The nanobody covered a mostly helical surface on a DUF2059 domain-containing protein from Vibrio ichthyoenteri, where aromatic and aliphatic side chains lay among several acidic ones. All structures and effects described here were computed from models of the interface, and none was measured.

Target, possibly a single domain of the protein: MILLSTMSWLSSAQESELLEKAVKTLQVVEFADTVKFTYGYLCAENDIDSDLAELCGKMDKVPNEVYYTVVAPYFAQYVTSEEMDIVLNFWQSEEGKALNAKLNYAMETGDASALTEEDFLLSENMEPEGLTKFIDTEEIQMQVNRALLKAILAY

Starting nanobody: EVQLQASGGGLVQAGGSLRLSCAASGSISGNYVVAWYRQSPGKERELVAKSFIDLTAYADSVKGRFTISNDAAKNTVDLQMNSLKPEDTAVYYCNARKSSFLKIRGFGDDVWGQGTQVTVSS

Numbering runs sequentially along each chain, without an antibody scheme. Each mutant was built from and compared with the parent, the best design up to that point.

K50V in CDR2 with L102M in CDR3 left predicted binding essentially unchanged. Binder Lys50 had formed a salt bridge to target Glu45 and a hydrogen bond to the Tyr41 backbone, whereas valine simply rested on target Leu42. Methionine kept the leucine's contacts with target Val29 and Ile135 and added Trp91. New packing may have offset the lost polar bonds. Neither mutation was kept.

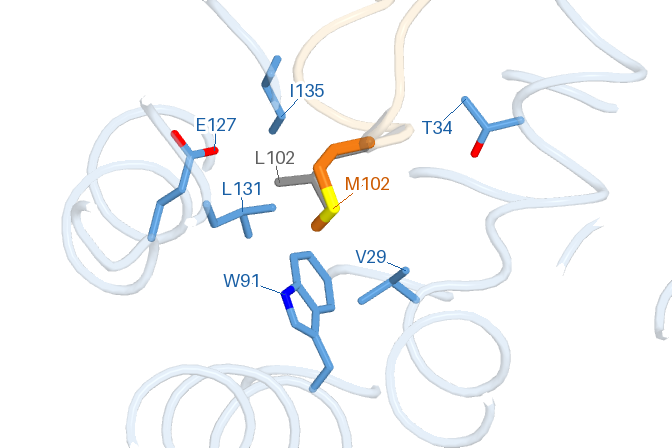
L102M is shown with the old side chain in gray, the new one in orange and target residues, including Val29, Trp91 and Ile135, in blue. Only one of the repeated predictions is pictured each time, with dashes for its possible hydrogen bonds; the text follows the consensus of the predictions, so the two can differ.

With N31K in CDR1, predicted affinity was higher. The side chain moved from target Gln141 to Asp136, while binder Ser29 settled against target Glu138 and binder Phe52 shifted toward target Thr38. A positive charge plausibly suited this acidic patch, although no salt bridge appeared. This mutant became the parent.

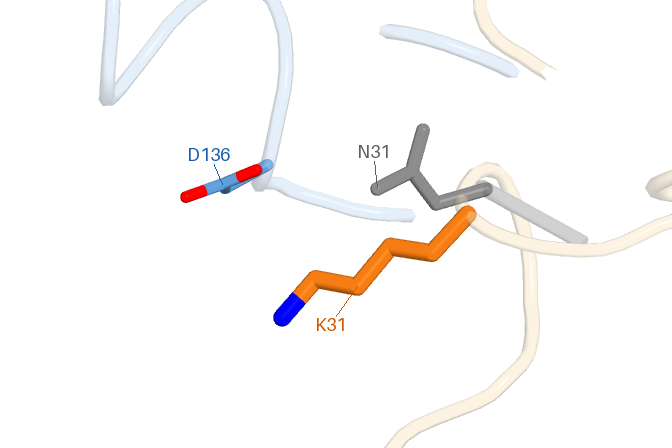
N31K is shown beside target Asp136, with the old binder laid onto the new pose.

V33I in CDR1 and Y58F in CDR2 were together predicted to improve binding. The longer isoleucine held on to target Tyr41 and also reached Thr38, to which binder Ser99 gained a hydrogen bond. Position 58 only grazed target Asp47 and Ile48 with either ring. Fuller packing around Thr38 was a possible explanation, though the mutations were not separated. Both were carried forward.

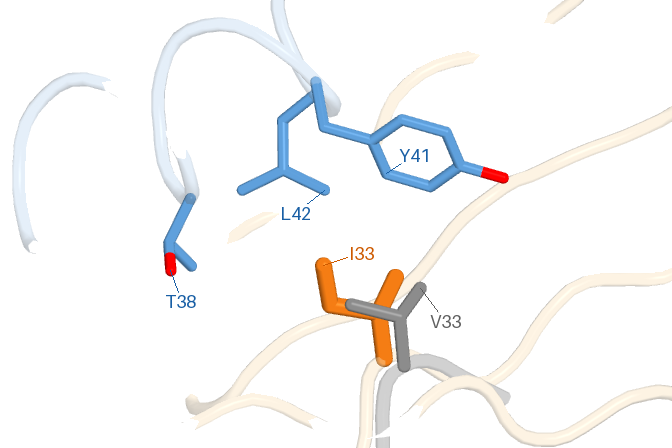
V33I is shown with target Thr38, Tyr41 and Leu42.

Predicted binding was sharply reduced by D54P in CDR2 with F107S in CDR3. Proline touched target Asn145 but gave up the aspartate's salt bridge to Arg146. Binder Phe107 had lain in a hydrophobic patch of target Leu103, Ala106, Met107, Ala112, Leu115 and Phe120, where the small, polar serine made no lasting contact. Either loss could have been costly, and the parent stayed.

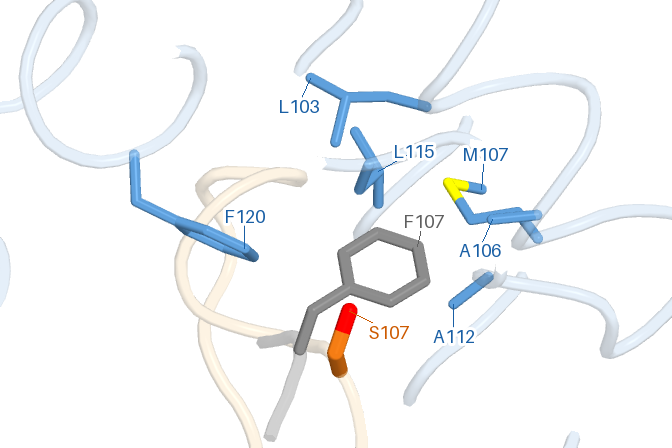
F107S is shown with target Leu103, Met107, Leu115 and Phe120.

D54E and A57V in CDR2, combined with I104Y in CDR3, made no appreciable difference to predicted affinity. Glutamate preserved the bridge to target Arg146, and valine packed against target Leu42, Glu45 and Leu52. Tyrosine traded target Leu99 and Phe120 for Trp91 and a hydrogen bond to Glu127. The added contacts brought no net gain, and the mutant was set aside.

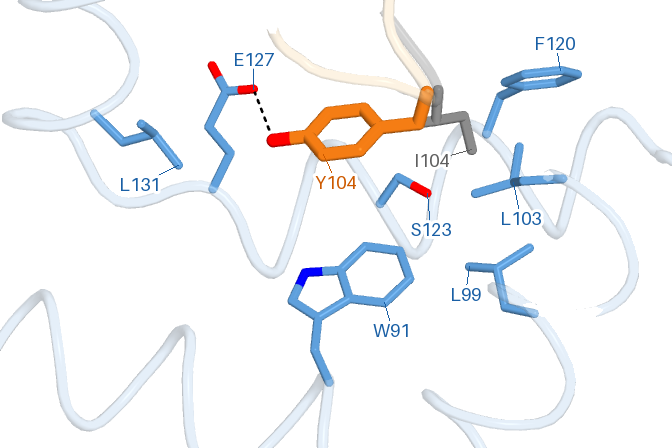
I104Y is shown among target Trp91, Leu103, Phe120 and Glu127.

For L55R in CDR2 with F107Y, predicted affinity was much lower. Arginine formed a salt bridge with target Asp51 but abandoned the leucine's packing on target Tyr39, Leu42, Leu52 and Leu55. Tyrosine stayed aromatic yet lost target Leu103, Ala106 and Met107. Both mutations put polar groups into greasy surroundings, which probably outweighed the new bridge. The parent was retained.

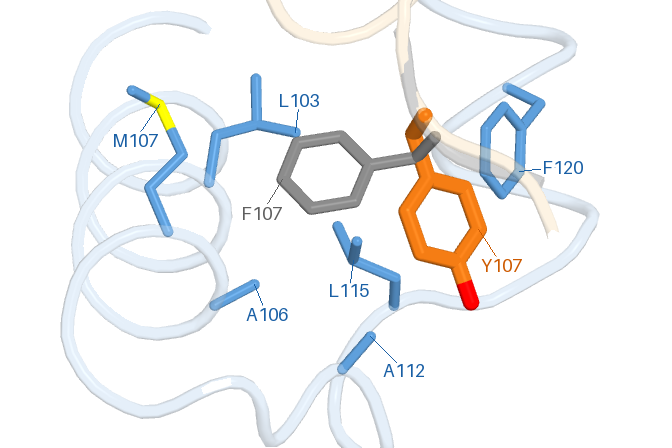
F107Y is shown with target Leu103, Met107, Ala112, Leu115 and Phe120.

K31W together with S100K and F107G in CDR3 was predicted to impair binding severely. Tryptophan spread over target Asp136 through Glu138 and Gln141, losing the parent lysine's hydrogen bond to the Asp136 backbone. Binder Lys100 made a backbone hydrogen bond to target Thr38. Glycine left the hydrophobic patch empty, a likely but unisolated cause of the drop. None was kept.

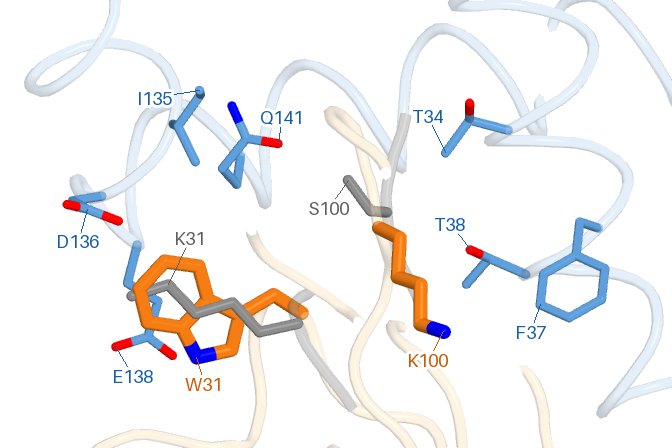
K31W and S100K are shown near target Thr38, Asp136, Glu138 and Gln141, with the old binder laid onto the new pose.

Combining I33L with the CDR3 mutations R97T and R105N greatly reduced predicted binding. Leucine swapped target Thr38 for Leu42, and threonine still touched target Tyr41. The clearest loss was at binder position 105, where arginine had formed salt bridges with target Glu127 and Asp136 and the short, neutral asparagine reached neither. The parent stood.

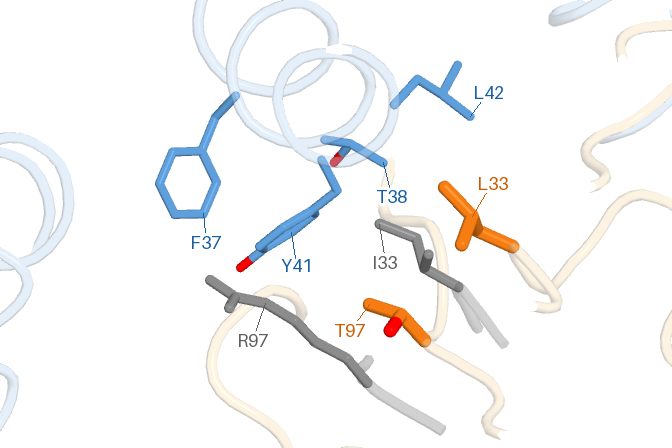
I33L and R97T are shown with target Phe37, Thr38, Tyr41 and Leu42.

The mutant carrying I33K, with F101D and I104V in CDR3, had far lower predicted affinity. Binder Phe101 had occupied a largely nonpolar site. Aspartate there hydrogen-bonded to target Gln141 but lost Val35, Val144 and Asn145, and placing a charge beside target Phe31 and Phe134 was probably unfavorable. Lysine lost target Thr38, and valine lost target Leu99. All were dropped.

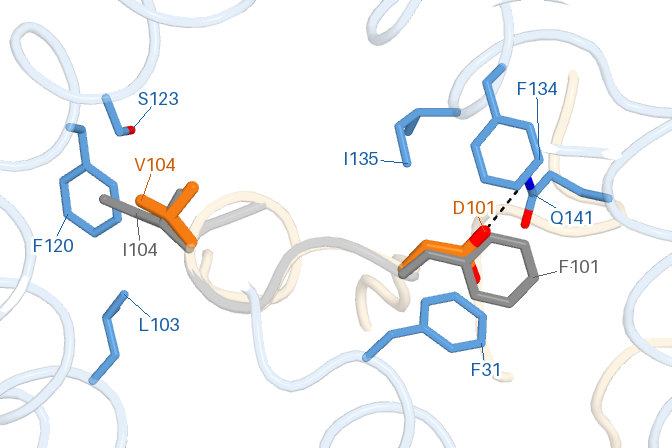
F101D and I104V are shown with target Phe31, Leu103, Phe120, Phe134 and Gln141.

F52S alone, in CDR2, was predicted to impair binding. The ring had covered target Thr38, Tyr39 and Leu42, whereas serine touched only Leu42. The hydrogen bond from binder Ser99 to target Thr38 also disappeared. This stretch of helix seemed to need a bulky nonpolar partner, and the phenylalanine stayed.

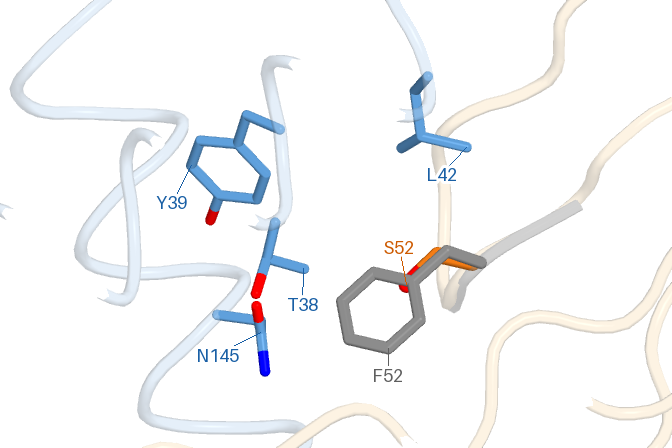
F52S is shown with target Thr38, Tyr39, Leu42 and Asn145.

S29Y in CDR1, with I104Y and G106L in CDR3, improved predicted binding. Binder Tyr29 lost the serine's hydrogen bond to target Glu138 but packed on both that residue and Met142. Binder Tyr104 again met target Trp91 and Glu127. Leucine contacted target Thr34, Phe37 and Met107, where glycine had held nothing steadily. Since I104Y had earlier appeared in a neutral mutant, the new packing at 29 and 106 may have mattered more. All three entered the parent.

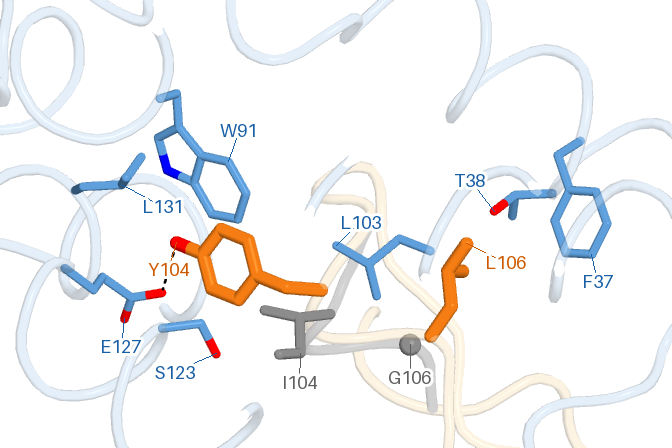
I104Y and G106L are shown with target Phe37, Trp91, Leu103 and Glu127.

Predicted affinity was lower with A57V, S100R and L102Y. Valine touched target Ile48. Arginine gained a salt bridge to target Asp136 but lost the backbone hydrogen bond that binder Ser100 had made to target Thr38. The new tyrosine hydrogen-bonded to target Trp91, while binder Tyr104 lost its packing there, possibly through crowding. The contacts did not settle the cause, and the parent remained.

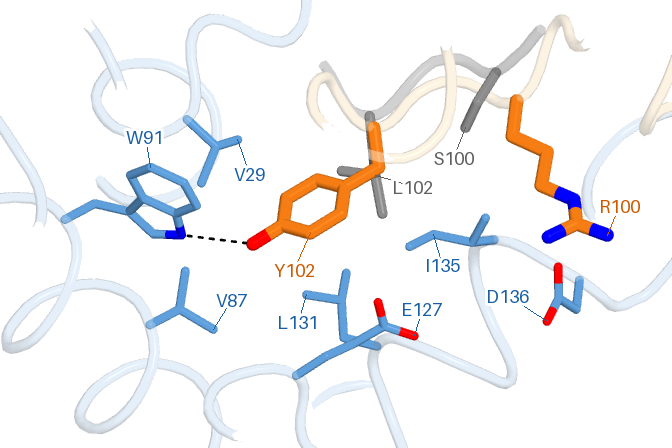
L102Y and S100R are shown with target Val29, Trp91, Ile135 and Asp136.

F101Y, Y104L and R105K jointly reduced predicted binding. Binder Tyr101 hydrogen-bonded to target Tyr39 and Asn145 but no longer packed on Leu148. Leucine exchanged target Trp91 and Glu127 for Leu99 and Phe120. Lysine kept the salt bridge to target Glu127 but not to Asp136, suggesting that arginine's broader charged group was better at spanning both. The mutations were discarded.

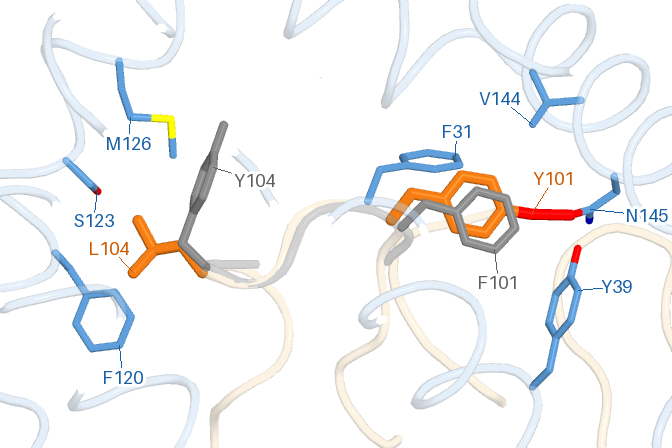
F101Y and Y104L are shown with target Phe31, Tyr39, Phe120 and Asn145.

After L102F and Y104W, predicted binding was about the same. Phenylalanine extended beyond target Leu131 and Ile135 to Leu26, Val29, Phe31, Phe75 and Phe134. Tryptophan preserved the packing on target Trp91 and the hydrogen bond to Glu127. The region apparently accepted larger rings without rewarding them, so the parent was kept.

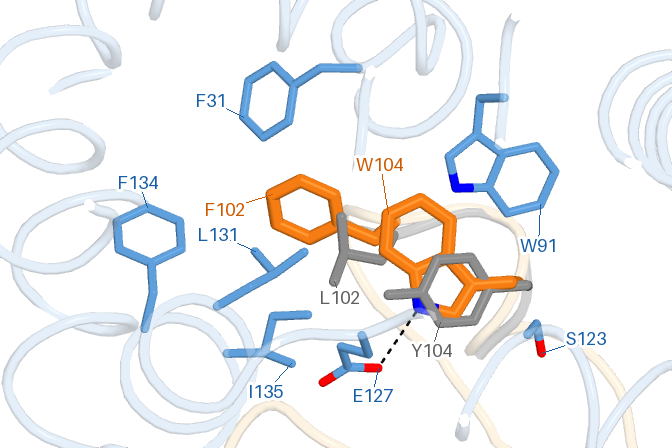
Y104W and L102F are shown with target Phe31, Trp91, Glu127, Leu131 and Ile135.

Y29K with S100L was predicted to impair binding. Lysine stayed against target Glu138, without a salt bridge, and lost Met142. Leucine touched target Ile135, but the hydrogen bonds from binder positions 99 and 100 to target Thr38 both vanished, which may have loosened CDR3. Neither mutation was adopted.

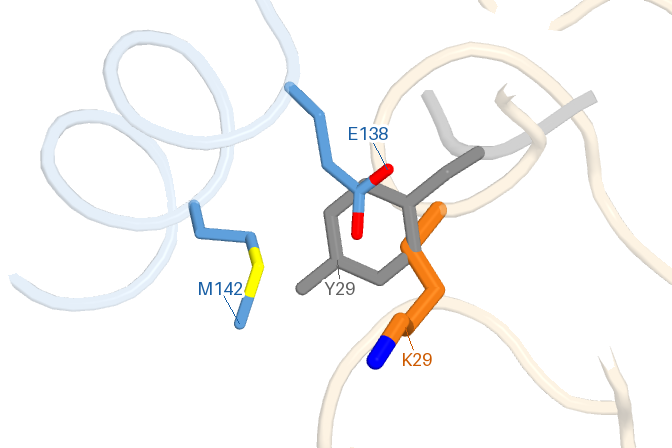
Y29K is shown with target Glu138 and Met142.

The best design carried S29Y, N31K, V33I, Y58F, I104Y and G106L. Its predicted affinity was much higher than that of the starting nanobody, and its interface was modelled with confidence.

Final nanobody: EVQLQASGGGLVQAGGSLRLSCAASGSIYGKYIVAWYRQSPGKERELVAKSFIDLTAFADSVKGRFTISNDAAKNTVDLQMNSLKPEDTAVYYCNARKSSFLKYRLFGDDVWGQGTQVTVSS

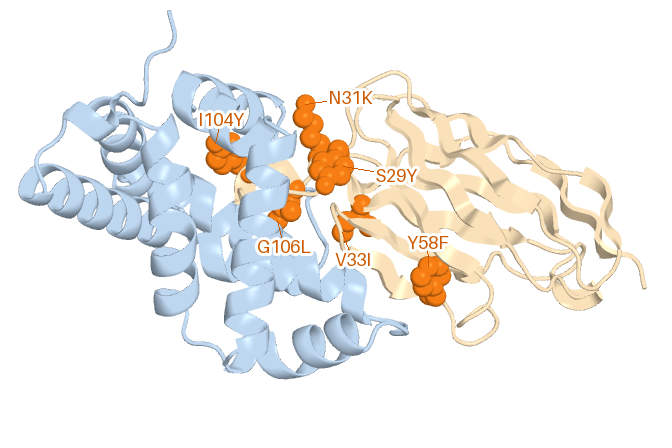
The final complex is shown with the target in pale blue, the binder in pale orange and side chains that differ from the start as orange spheres.

Overall, the predictions favored a hydrophobic CDR3, with Phe101 against target Phe31, Val35 and Val144, Leu106 against target Phe37, and Phe107 against target Leu103, Met107 and Phe120. Binder position 104 suited an aromatic able to hydrogen-bond to target Glu127, while 102 tolerated several nonpolar side chains. Binder Ile33, Phe52 and Leu55 covered the target helix from Thr38 to Leu42, and binder Tyr29 covered target Glu138 and Met142.

Charge was favored where it met a complementary partner: binder Lys31 beside target Asp136, binder Arg105 between target Glu127 and Asp136, and an acid at binder position 54 facing target Arg146. Binder Lys103, never varied, paired with target Glu30.

The predictions argued against shrinking binder Phe52, making positions 55, 101 or 107 more polar, removing the ring at 107, replacing Arg105, or enlarging Ser100. Only N31K and F52S were tested alone, so the other preferences remained inferences from combined mutations.